The target is the DinG family ATP-dependent helicase YoaA from Staphylococcus, shown here as a sequence that may be only one domain of it.

Target: MGMATYAVVDLETTGNQLDFDDIIQIGITFVRNNQIIDTYHSMIRTNLEIPPFIQALTSIEENMLQQAPYFNQVAQEIYDKIKDCIFVAHNVDFDLNFIKKAFKDCNIQYRPKKVIDTLEIFKIAFPTDKSYH

Starting antibody Fv, heavy then light chain, each numbered sequentially from its first residue: VH: DVQLQESGPSLVKPSQTLSLTCSVTGDSITGRSWSWIRKFPGNRLEYMGYVYRKGRIAYNPSLKSRISITRDTSKNQYYLDLNSVTTEDTATYYCANSDHDYWGQGTLVTVSA VL: DIVLTQSPATLSVTPGNSVSLSCRASQSISKFLHWYQQKSHESPRLLIKAATTLESGIPSRFSGSGSGTDFTLSINSVETEDFGMYFCQQLYSFPFTFGGGTKLEIK

The two are predicted to dock like this:
């Protein structure tokens, strides 16, 4: 009761470059007491051109984004859901930097109290990693 | 700080499998997307395969039946296997990240009887 | 596959002069083109991303222009360290094909 809630964030982007690329999909799984207590999912509209390879790689085509909100339309809702959560992602710097920039562009300062990289926790707990793609 | 190093045999006989290793230091291989690229004699470059940071793999269709890319996260290594090689596979082989700002030094593989 | 045609194949220049290298795509690739330099016995070095964006650490005498099918790499006041091979690569559609290269050599 009053235990921490973990926000497990997974993003898809138009590319890997923070200054040039946008978030196009966000998924969040909320975990408390080792149980999923909520989920959030949204496609995110972008004005950037998405090359065919990125569309194929992500399975996200431009037409799937035409009715999606822009990030600024959902930013406050997402912020209110995650502001008091422990931020968790696989390879956390990627997702955290993208979401911080997206919030900053909406004049929201996102500063999670605690950040956990599932990759780093897995390496520490199980040094002989056998994970596959 | 990211460094890539290709390793493997410099000579392979026709019909054998060419096997190369890309060793990565300064970053985790699961944090980025990675590529294998080769340069033939005469300065022709060919993109061989791509590994998305989330695990999806795309192979050049010209190599699809012969190419396999795998990884070992505990060793922070990517592997290239190219089956049934011919003298036409003689080339310098590179590993690189998908943004192509980090490249290995390249390793020359000669296919000869 | 998208074909990239680079011209000229060889370009001889006296240091201090300026040059332009051409890359032409067989179909529109929008802005999704990279430029590389490769000196003898070295790995390729990224110069320009997305047709026009200068990579960090690359001298400002390098610039890129173009979109669609026609792209240009310009070197203002060539220096002796600039001699070598130059390649373009499209990143619009897999496989990410390369041009045949332009050799920049001392006149």
């Amino acid at each position: 009761m009053g235990m921490a809630t973990y926000a497990v964030v997974d993003l898809e982007t138009t590319g890997n470059q923070l200054d040039f690329d946008d978030i196009i999909q966000i998924g969040i799984t909320f975990v408390r007491n080792n149980q999923i207590i909520d989920t959030y999912h949204s496609m995110i509209r972008t004005n950037l051109e998405i090359p065919p390879f990125i569309q194929a790689l992500t399975s996200i085509e431009e037409n799937m984004l035409q009715q999606a909100p822009y990030f600024n339309q959902v930013a406050q809702e997402i912020y209110d859901k995650i502001k008091d959560c422990i931020f968790v992602a696989h390879n956390v710097d990627f997702d955290l930097n993208f979401i911080k920039k997206a919030f900053k562009d909406c004049n929201i300062q996102y500063r999670p109290k605690k950040v956990i990289d599932t990759l780093e926790i897995f390496k520490i707990a199980f040094p002989t990693d056998k994970s596959y793609h | 700080d990211v460094q890539l190093q290709e390793s493997g045999p410099s000579l392979v006989k026709p019909s054998q499998t060419l096997s190369l290793t890309c060793s990565v230091t300064g970053d985790s291989i699961t944090g980025r997307s990675w590529s294998w690229i080769r340069k033939f004699p005469g300065n022709r470059l060919e993109y061989m395969g791509y590994v998305y940071r989330k695990g999806r793999i795309a192979y050049n269709p010209s190599l699809k039946s012969r190419i396999s890319i795998t990884r070992d996260t505990s060793k922070n290594q990517y592997y290239l296997d190219l089956n049934s090689v011919t003298t036409e596979d003689t080339a310098t082989y590179y590993c690189a990240n998908s943004d192509h700002d980090y490249w290995g030094q390249g390793t020359l593989v000669t296919v000869s009887a | 596959d998208i074909v990239l045609t680079q011209s000229p194949a060889t370009l001889s220049v006296t240091p201090g002069n300026s040059v332009s290298l051409s890359c032409r795509a067989s179909q529109s690739i929008s802005k999704f083109l990279h430029w590389y330099q490769q000196k003898s016995h070295e790995s390729p070095r990224l110069l320009i991303k997305a047709a026009t964006t200068l990579e960090s650490g690359i001298p400002s005498r390098f610039s890129g222009s173009g979109s669609g099918t026609d792209f240009t790499l310009s070197i203002n006041s060539v220096e002796t360290e600039d001699f070598g091979m130059y390649f373009c690569q499209q990143l619009y559609s897999f496989p990410f094909t390369f041009g045949g290269g332009t050799k920049l050599e001392i006149k």

Every structure and every effect on binding described below was computed by a structure prediction model, and none was measured.

The first variant carried two edits, heavy T30S in CDR-H1 and heavy A58L at the end of CDR-H2. The modelled interface improved, and this variant became the parent. T30 had made only light contact with target H90 and L119; S30 lay against target N91 in a loop and hydrogen-bonded to it through its own backbone. A58 had brushed target F53, whereas L58 packed against target L57. The larger, greasier leucine probably suits this helical, hydrophobic patch, though the two edits were not separated. Heavy R56 lost a hydrogen bond to target S59 along the way.

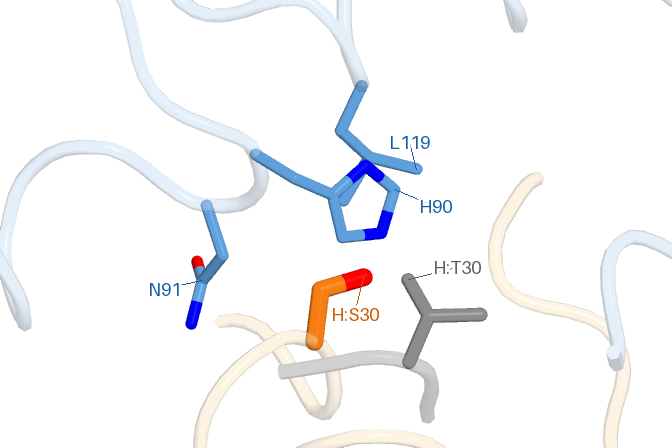
Heavy T30S, with target residues H90, N91 and L119. Throughout, dashed lines are the polar contacts of just the one model drawn; only those that persist from model to model count as bonds in the text.

Next came heavy S33D in CDR-H1 and light Y92W in CDR-L3. Again the modelled interface improved, and the variant was carried forward. Residue 33 hydrogen-bonded to target N16 both before and after. At light 92, the tyrosine had packed on target P51 and P52; the tryptophan kept both, added target E49, and retained a backbone-to-backbone hydrogen bond with target F53. A larger aromatic surface against two prolines is a plausible reason for the gain, but the aspartate may have contributed too.

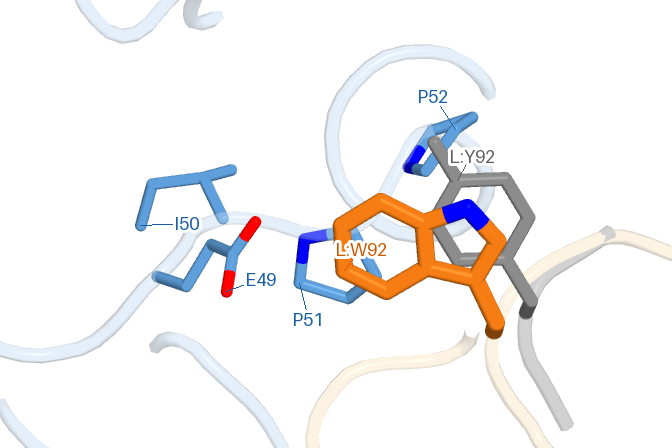
Light Y92W, with target residues E49, I50, P51 and P52.

The following variant combined heavy D101E in CDR-H3 with light L91T in CDR-L3. Its modelled interface improved, making it the new parent. The contacts say little about why. Neither D101 nor E101 held a steady contact with the target, and light 91 only grazed it: P51 before, P51 and F53 after. The one clear addition was nearby, where light F94 now packed on target F53.

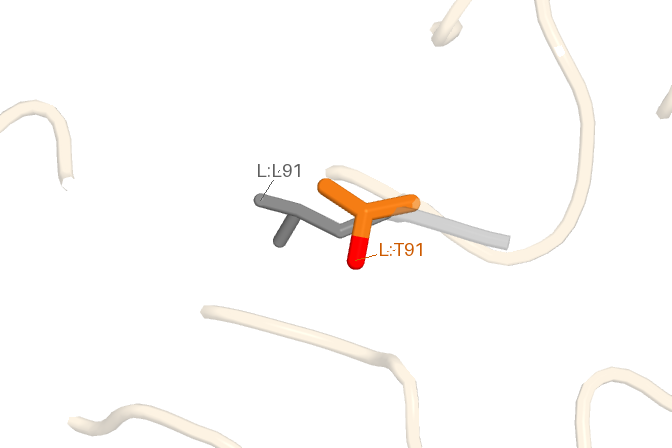
Light L91T, where no target residue is close enough to be drawn.

Heavy Y50H in CDR-H2 was then tried together with light F94S in CDR-L3. The modelled interface deteriorated sharply, so the parent stayed. In the parent, Y50 packed on target F53 and L57, and F94 packed on F53 from the light-chain side. The model could not place the variant reliably, so its new contacts cannot be read. A likely reason is the loss of aromatic surface around F53, since histidine is smaller and more polar than tyrosine and serine is far smaller than phenylalanine. Which loss mattered more is unknown.

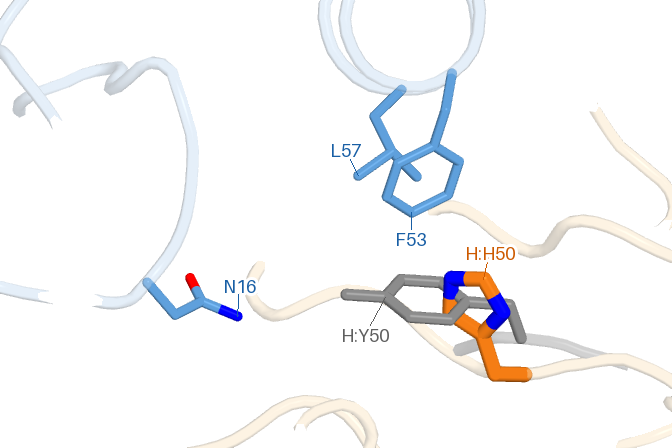
Heavy Y50H, laid onto the earlier design's pose, with target residues N16, F53 and L57.

Another variant paired heavy G31S in CDR-H1 with heavy S98G in CDR-H3. The modelled interface improved and the variant became the parent. This was a trade: G31 had hydrogen-bonded to target N91 through its backbone, while S31 packed on N91 instead. S98 had hydrogen-bonded to target N16, and G98, with no side chain, held no steady contact. Heavy Y52 gained packing on target E12, but heavy R53 lost a hydrogen bond to the backbone of target L11. These contacts do not settle why the balance was favourable.

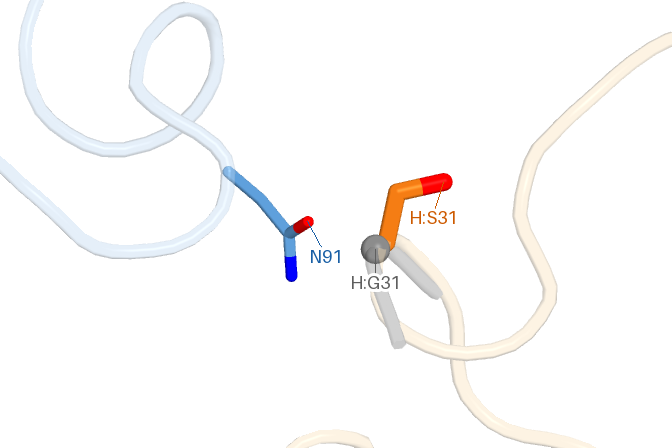
Heavy G31S, with target residue N91.

Heavy R53P in CDR-H2 and heavy D99E in CDR-H3 were tested together. This brought a severe deterioration of the modelled interface, and the parent was kept. P53 still packed on target F94 and picked up target N16 and N91, but the whole pose shifted. Heavy K54 lost its salt bridge to target E12, and Y52 no longer packed there. At 99, the aspartate's hydrogen bond to target Q17 gave way to mere packing by the longer glutamate. Proline's rigidity may have disturbed the loop that presents K54, but D99E could share the blame.

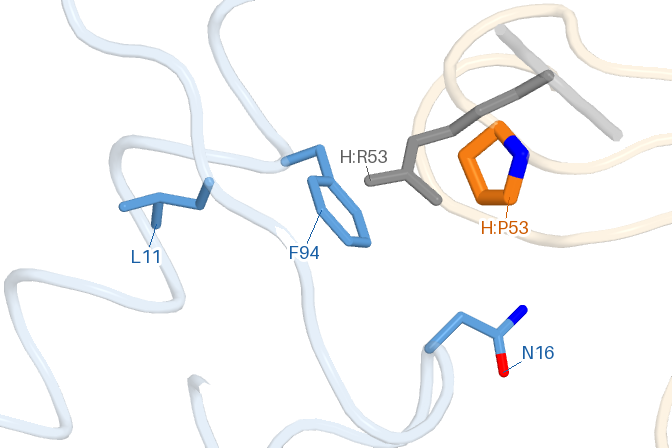
Heavy R53P, with target residues L11, N16 and F94.

The next pair was heavy K54Y in CDR-H2 and light S30N in CDR-L1. With them the modelled interface deteriorated, and the parent was retained. K54 had formed salt bridges with target D10 and E12 and hydrogen-bonded to the backbone of target L11. Y54 turned to target H90 and D95 instead. Light 30 kept its hydrogen bond to target E49 as asparagine. The likely cost was the lysine's positive charge, which tyrosine cannot supply to this acidic strand.

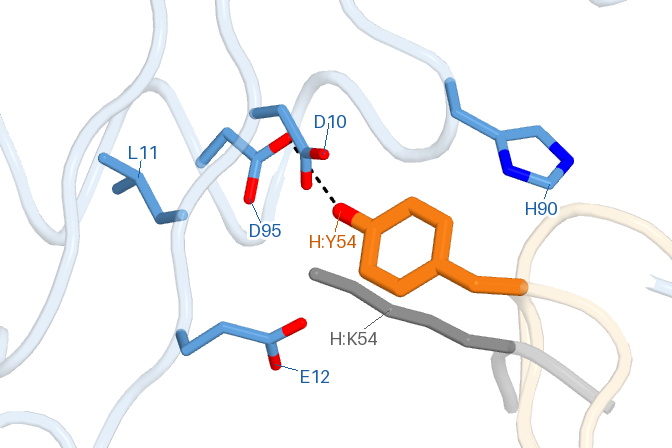
Heavy K54Y, with target residues D10, L11, E12, H90 and D95.

Heavy D33S, which restored the starting residue, was combined with light T91V. The modelled interface became worse, leaving the parent in place. D33 had hydrogen-bonded to target N16; S33 held no steady contact, although a serine had made that bond in an earlier background. Light V91 only skimmed target F53. Losing the polar link to N16 is a reasonable explanation, with T91V not yet excluded.

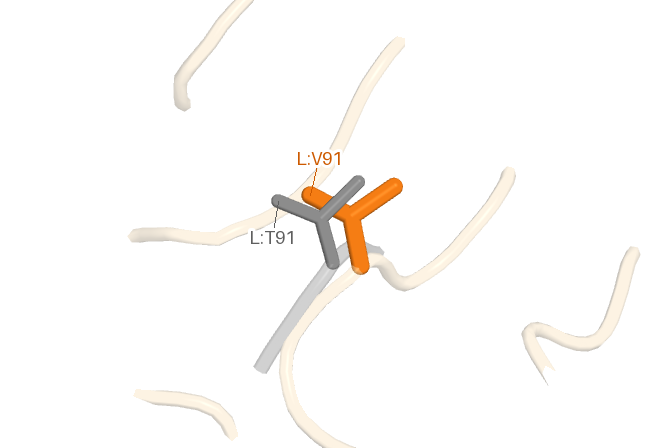
Light T91V, where no target residue is close enough to be drawn.

Heavy S31G, returning that position to glycine, came with light F96M in CDR-L3. The modelled interface improved and this variant became the parent. G31 recovered its backbone hydrogen bond to target N91. Around it, heavy S30 gained a hydrogen bond to target H90, while R53 regained its bond to the L11 backbone and added a salt bridge to target E12. M96 packed on target F53 as F96 had. Glycine's small size may let the neighbouring residues settle closer, but M96 could also have helped.

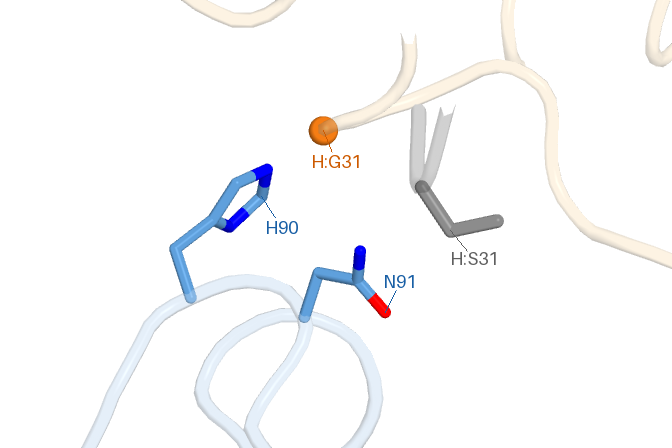
Heavy S31G, with target residues H90 and N91.

Heavy R56K in CDR-H2 was joined by light T91V, now on the newer parent. The modelled interface was essentially unchanged, so the parent was kept. K56 still hydrogen-bonded to the backbone of target A56 and packed on target L57, losing only the bond to target S59. Lysine keeps the positive charge and much of the length, which probably explains the tolerance. T91V was evidently not harmful here, which makes D33S the likelier culprit in the earlier pairing.

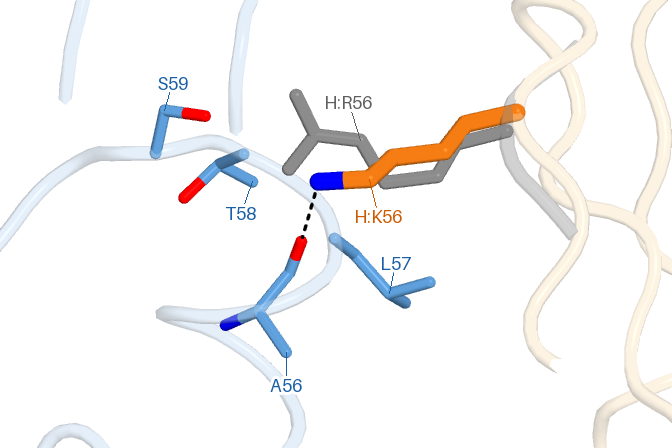
Heavy R56K, with target residues A56, L57, T58 and S59.

A variant with heavy K54T and light T91R followed. Its modelled interface deteriorated and the parent stood. T54 was left only grazing target E12, without the lysine's salt bridges to D10 and E12 or its bond to the L11 backbone. Light R91 touched target P51 and F53 as lightly as T91 had. As with K54Y, the missing positive charge is the probable reason.

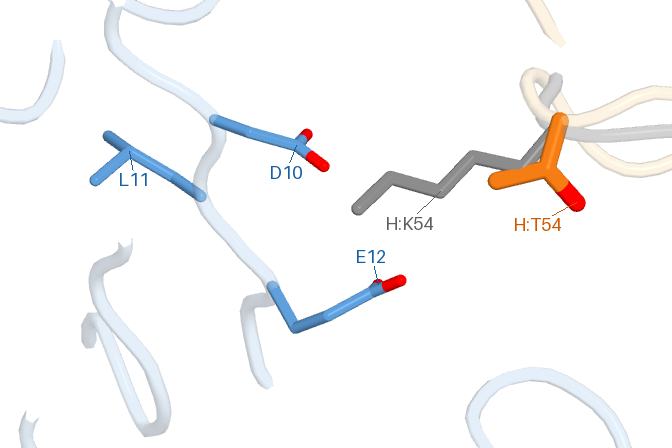
Heavy K54T, with target residues D10, L11 and E12.

Heavy G31Y was introduced alongside light T91S. The modelled interface deteriorated, and the parent was not replaced. Y31 actually gained contacts: it kept the backbone bond to target N91, packed on N91 and L119, and hydrogen-bonded to target D117. Yet S30 lost its bond to H90, and R53 lost both the L11 backbone bond and the E12 salt bridge. The bulky side chain may have displaced its neighbours, costing more than it brought. Light S91 contacted the target much as T91 had.

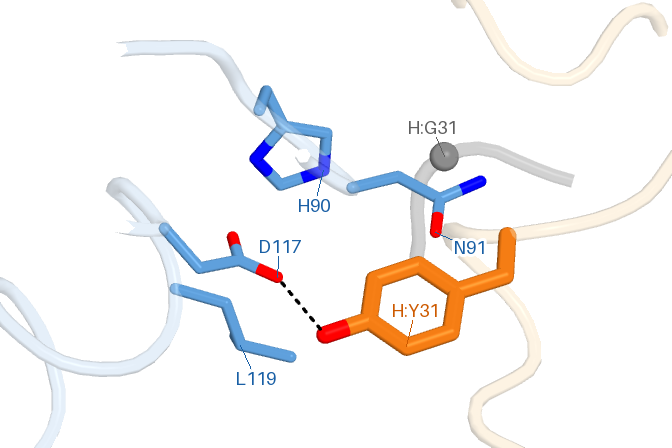
Heavy G31Y, with target residues H90, N91, D117 and L119.

Heavy G31N was paired with heavy D99Y in CDR-H3. The result was a marked deterioration in the modelled interface, and the parent remained. N31 packed on target N91 but lost the glycine's backbone bond. D99 had hydrogen-bonded to target Q17; Y99 moved to target G15 and N16. The S30 bond to H90, the R53 salt bridge to E12 and a bond from heavy E101 to Q17 also disappeared. Tyrosine's bulk in place of a small, charged aspartate may be to blame, but N31 cannot be ruled out.

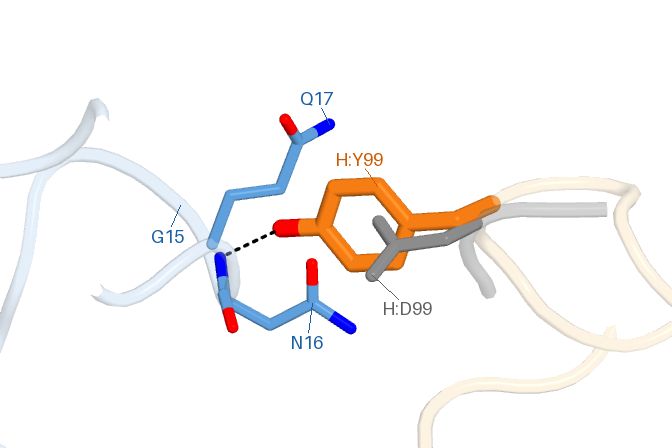
Heavy D99Y, with target residues G15, N16 and Q17.

Heavy S28V in CDR-H1 and heavy Y52F in CDR-H2 formed another pair. They left the modelled interface worse than the parent's, which was kept. F52 still packed on target L57 and reached T58, but without tyrosine's hydroxyl it lost the hydrogen bond to target E12, the likeliest cause. S28 had merely grazed target L119, and V28 made no steady contact.

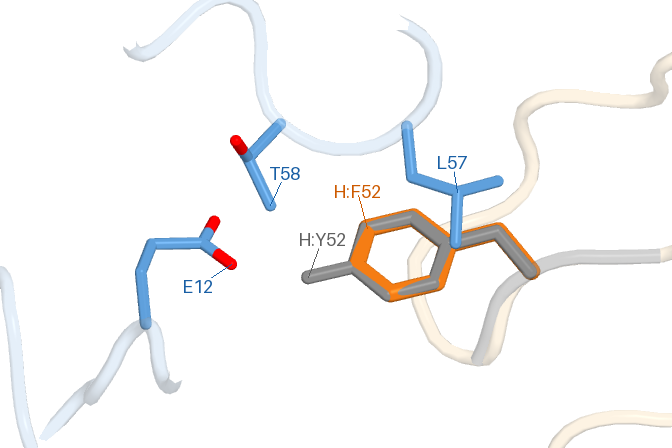
Heavy Y52F, with target residues E12, L57 and T58.

Heavy S28G was tried with heavy R56K. The modelled interface held level, and the parent was unchanged. G28 gave up only the faint touch on target L119. K56 again kept its bond to the A56 backbone and its packing on L57 while losing S59, so that last bond appears to matter little.

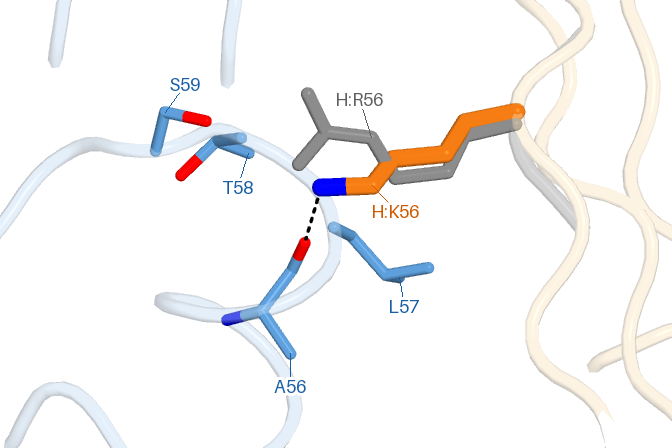
Heavy R56K, with target residues A56, L57, T58 and S59.

The best design is therefore the parent set by heavy S31G with light F96M, and its modelled interface is far better than the starting antibody's.

Final design, heavy then light chain: VH: DVQLQESGPSLVKPSQTLSLTCSVTGDSISGRDWSWIRKFPGNRLEYMGYVYRKGRILYNPSLKSRISITRDTSKNQYYLDLNSVTTEDTATYYCANGDHEYWGQGTLVTVSA VL: DIVLTQSPATLSVTPGNSVSLSCRASQSISKFLHWYQQKSHESPRLLIKAATTLESGIPSRFSGSGSGTDFTLSINSVETEDFGMYFCQQTWSFPMTFGGGTKLEIK

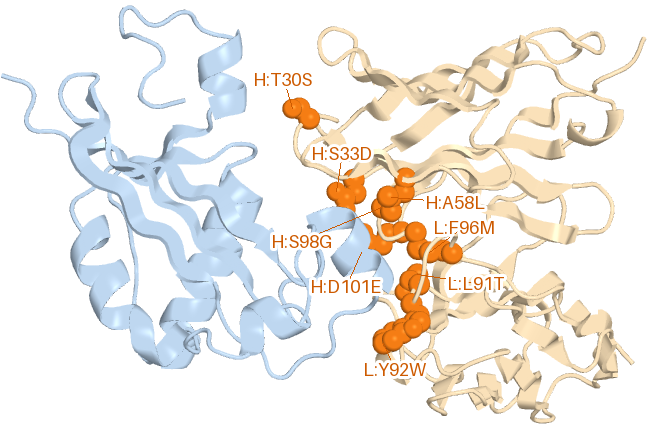
The whole final complex, with the target in pale blue, the binder in pale orange and the side chains that differ from the start as orange spheres.

For this target, the predictions favour a binder that joins a charged, polar heavy-chain face to a greasy one. Heavy 54 should be lysine, facing the acidic D10 and E12; both uncharged replacements did worse. Heavy 52 seems to need tyrosine's hydroxyl as well as its ring, and heavy 33 an aspartate for N16. Heavy 56 accepts arginine or lysine. Around target F53, L57 and the prolines, the predictions favour aromatic or other hydrophobic side chains: tyrosine at heavy 50, leucine at heavy 58, and tryptophan, phenylalanine and methionine at light 92, 94 and 96. Those choices were only tested in pairs, so their separate worth is uncertain.

At heavy 31, small residues fared better than tyrosine or asparagine, though glycine and serine each appeared in an improved variant. It looks wise to avoid proline at heavy 53 and replacements of D99, with the same caution about paired edits. Above all, new contacts should not be bought by disturbing the S30, R53 and K54 network.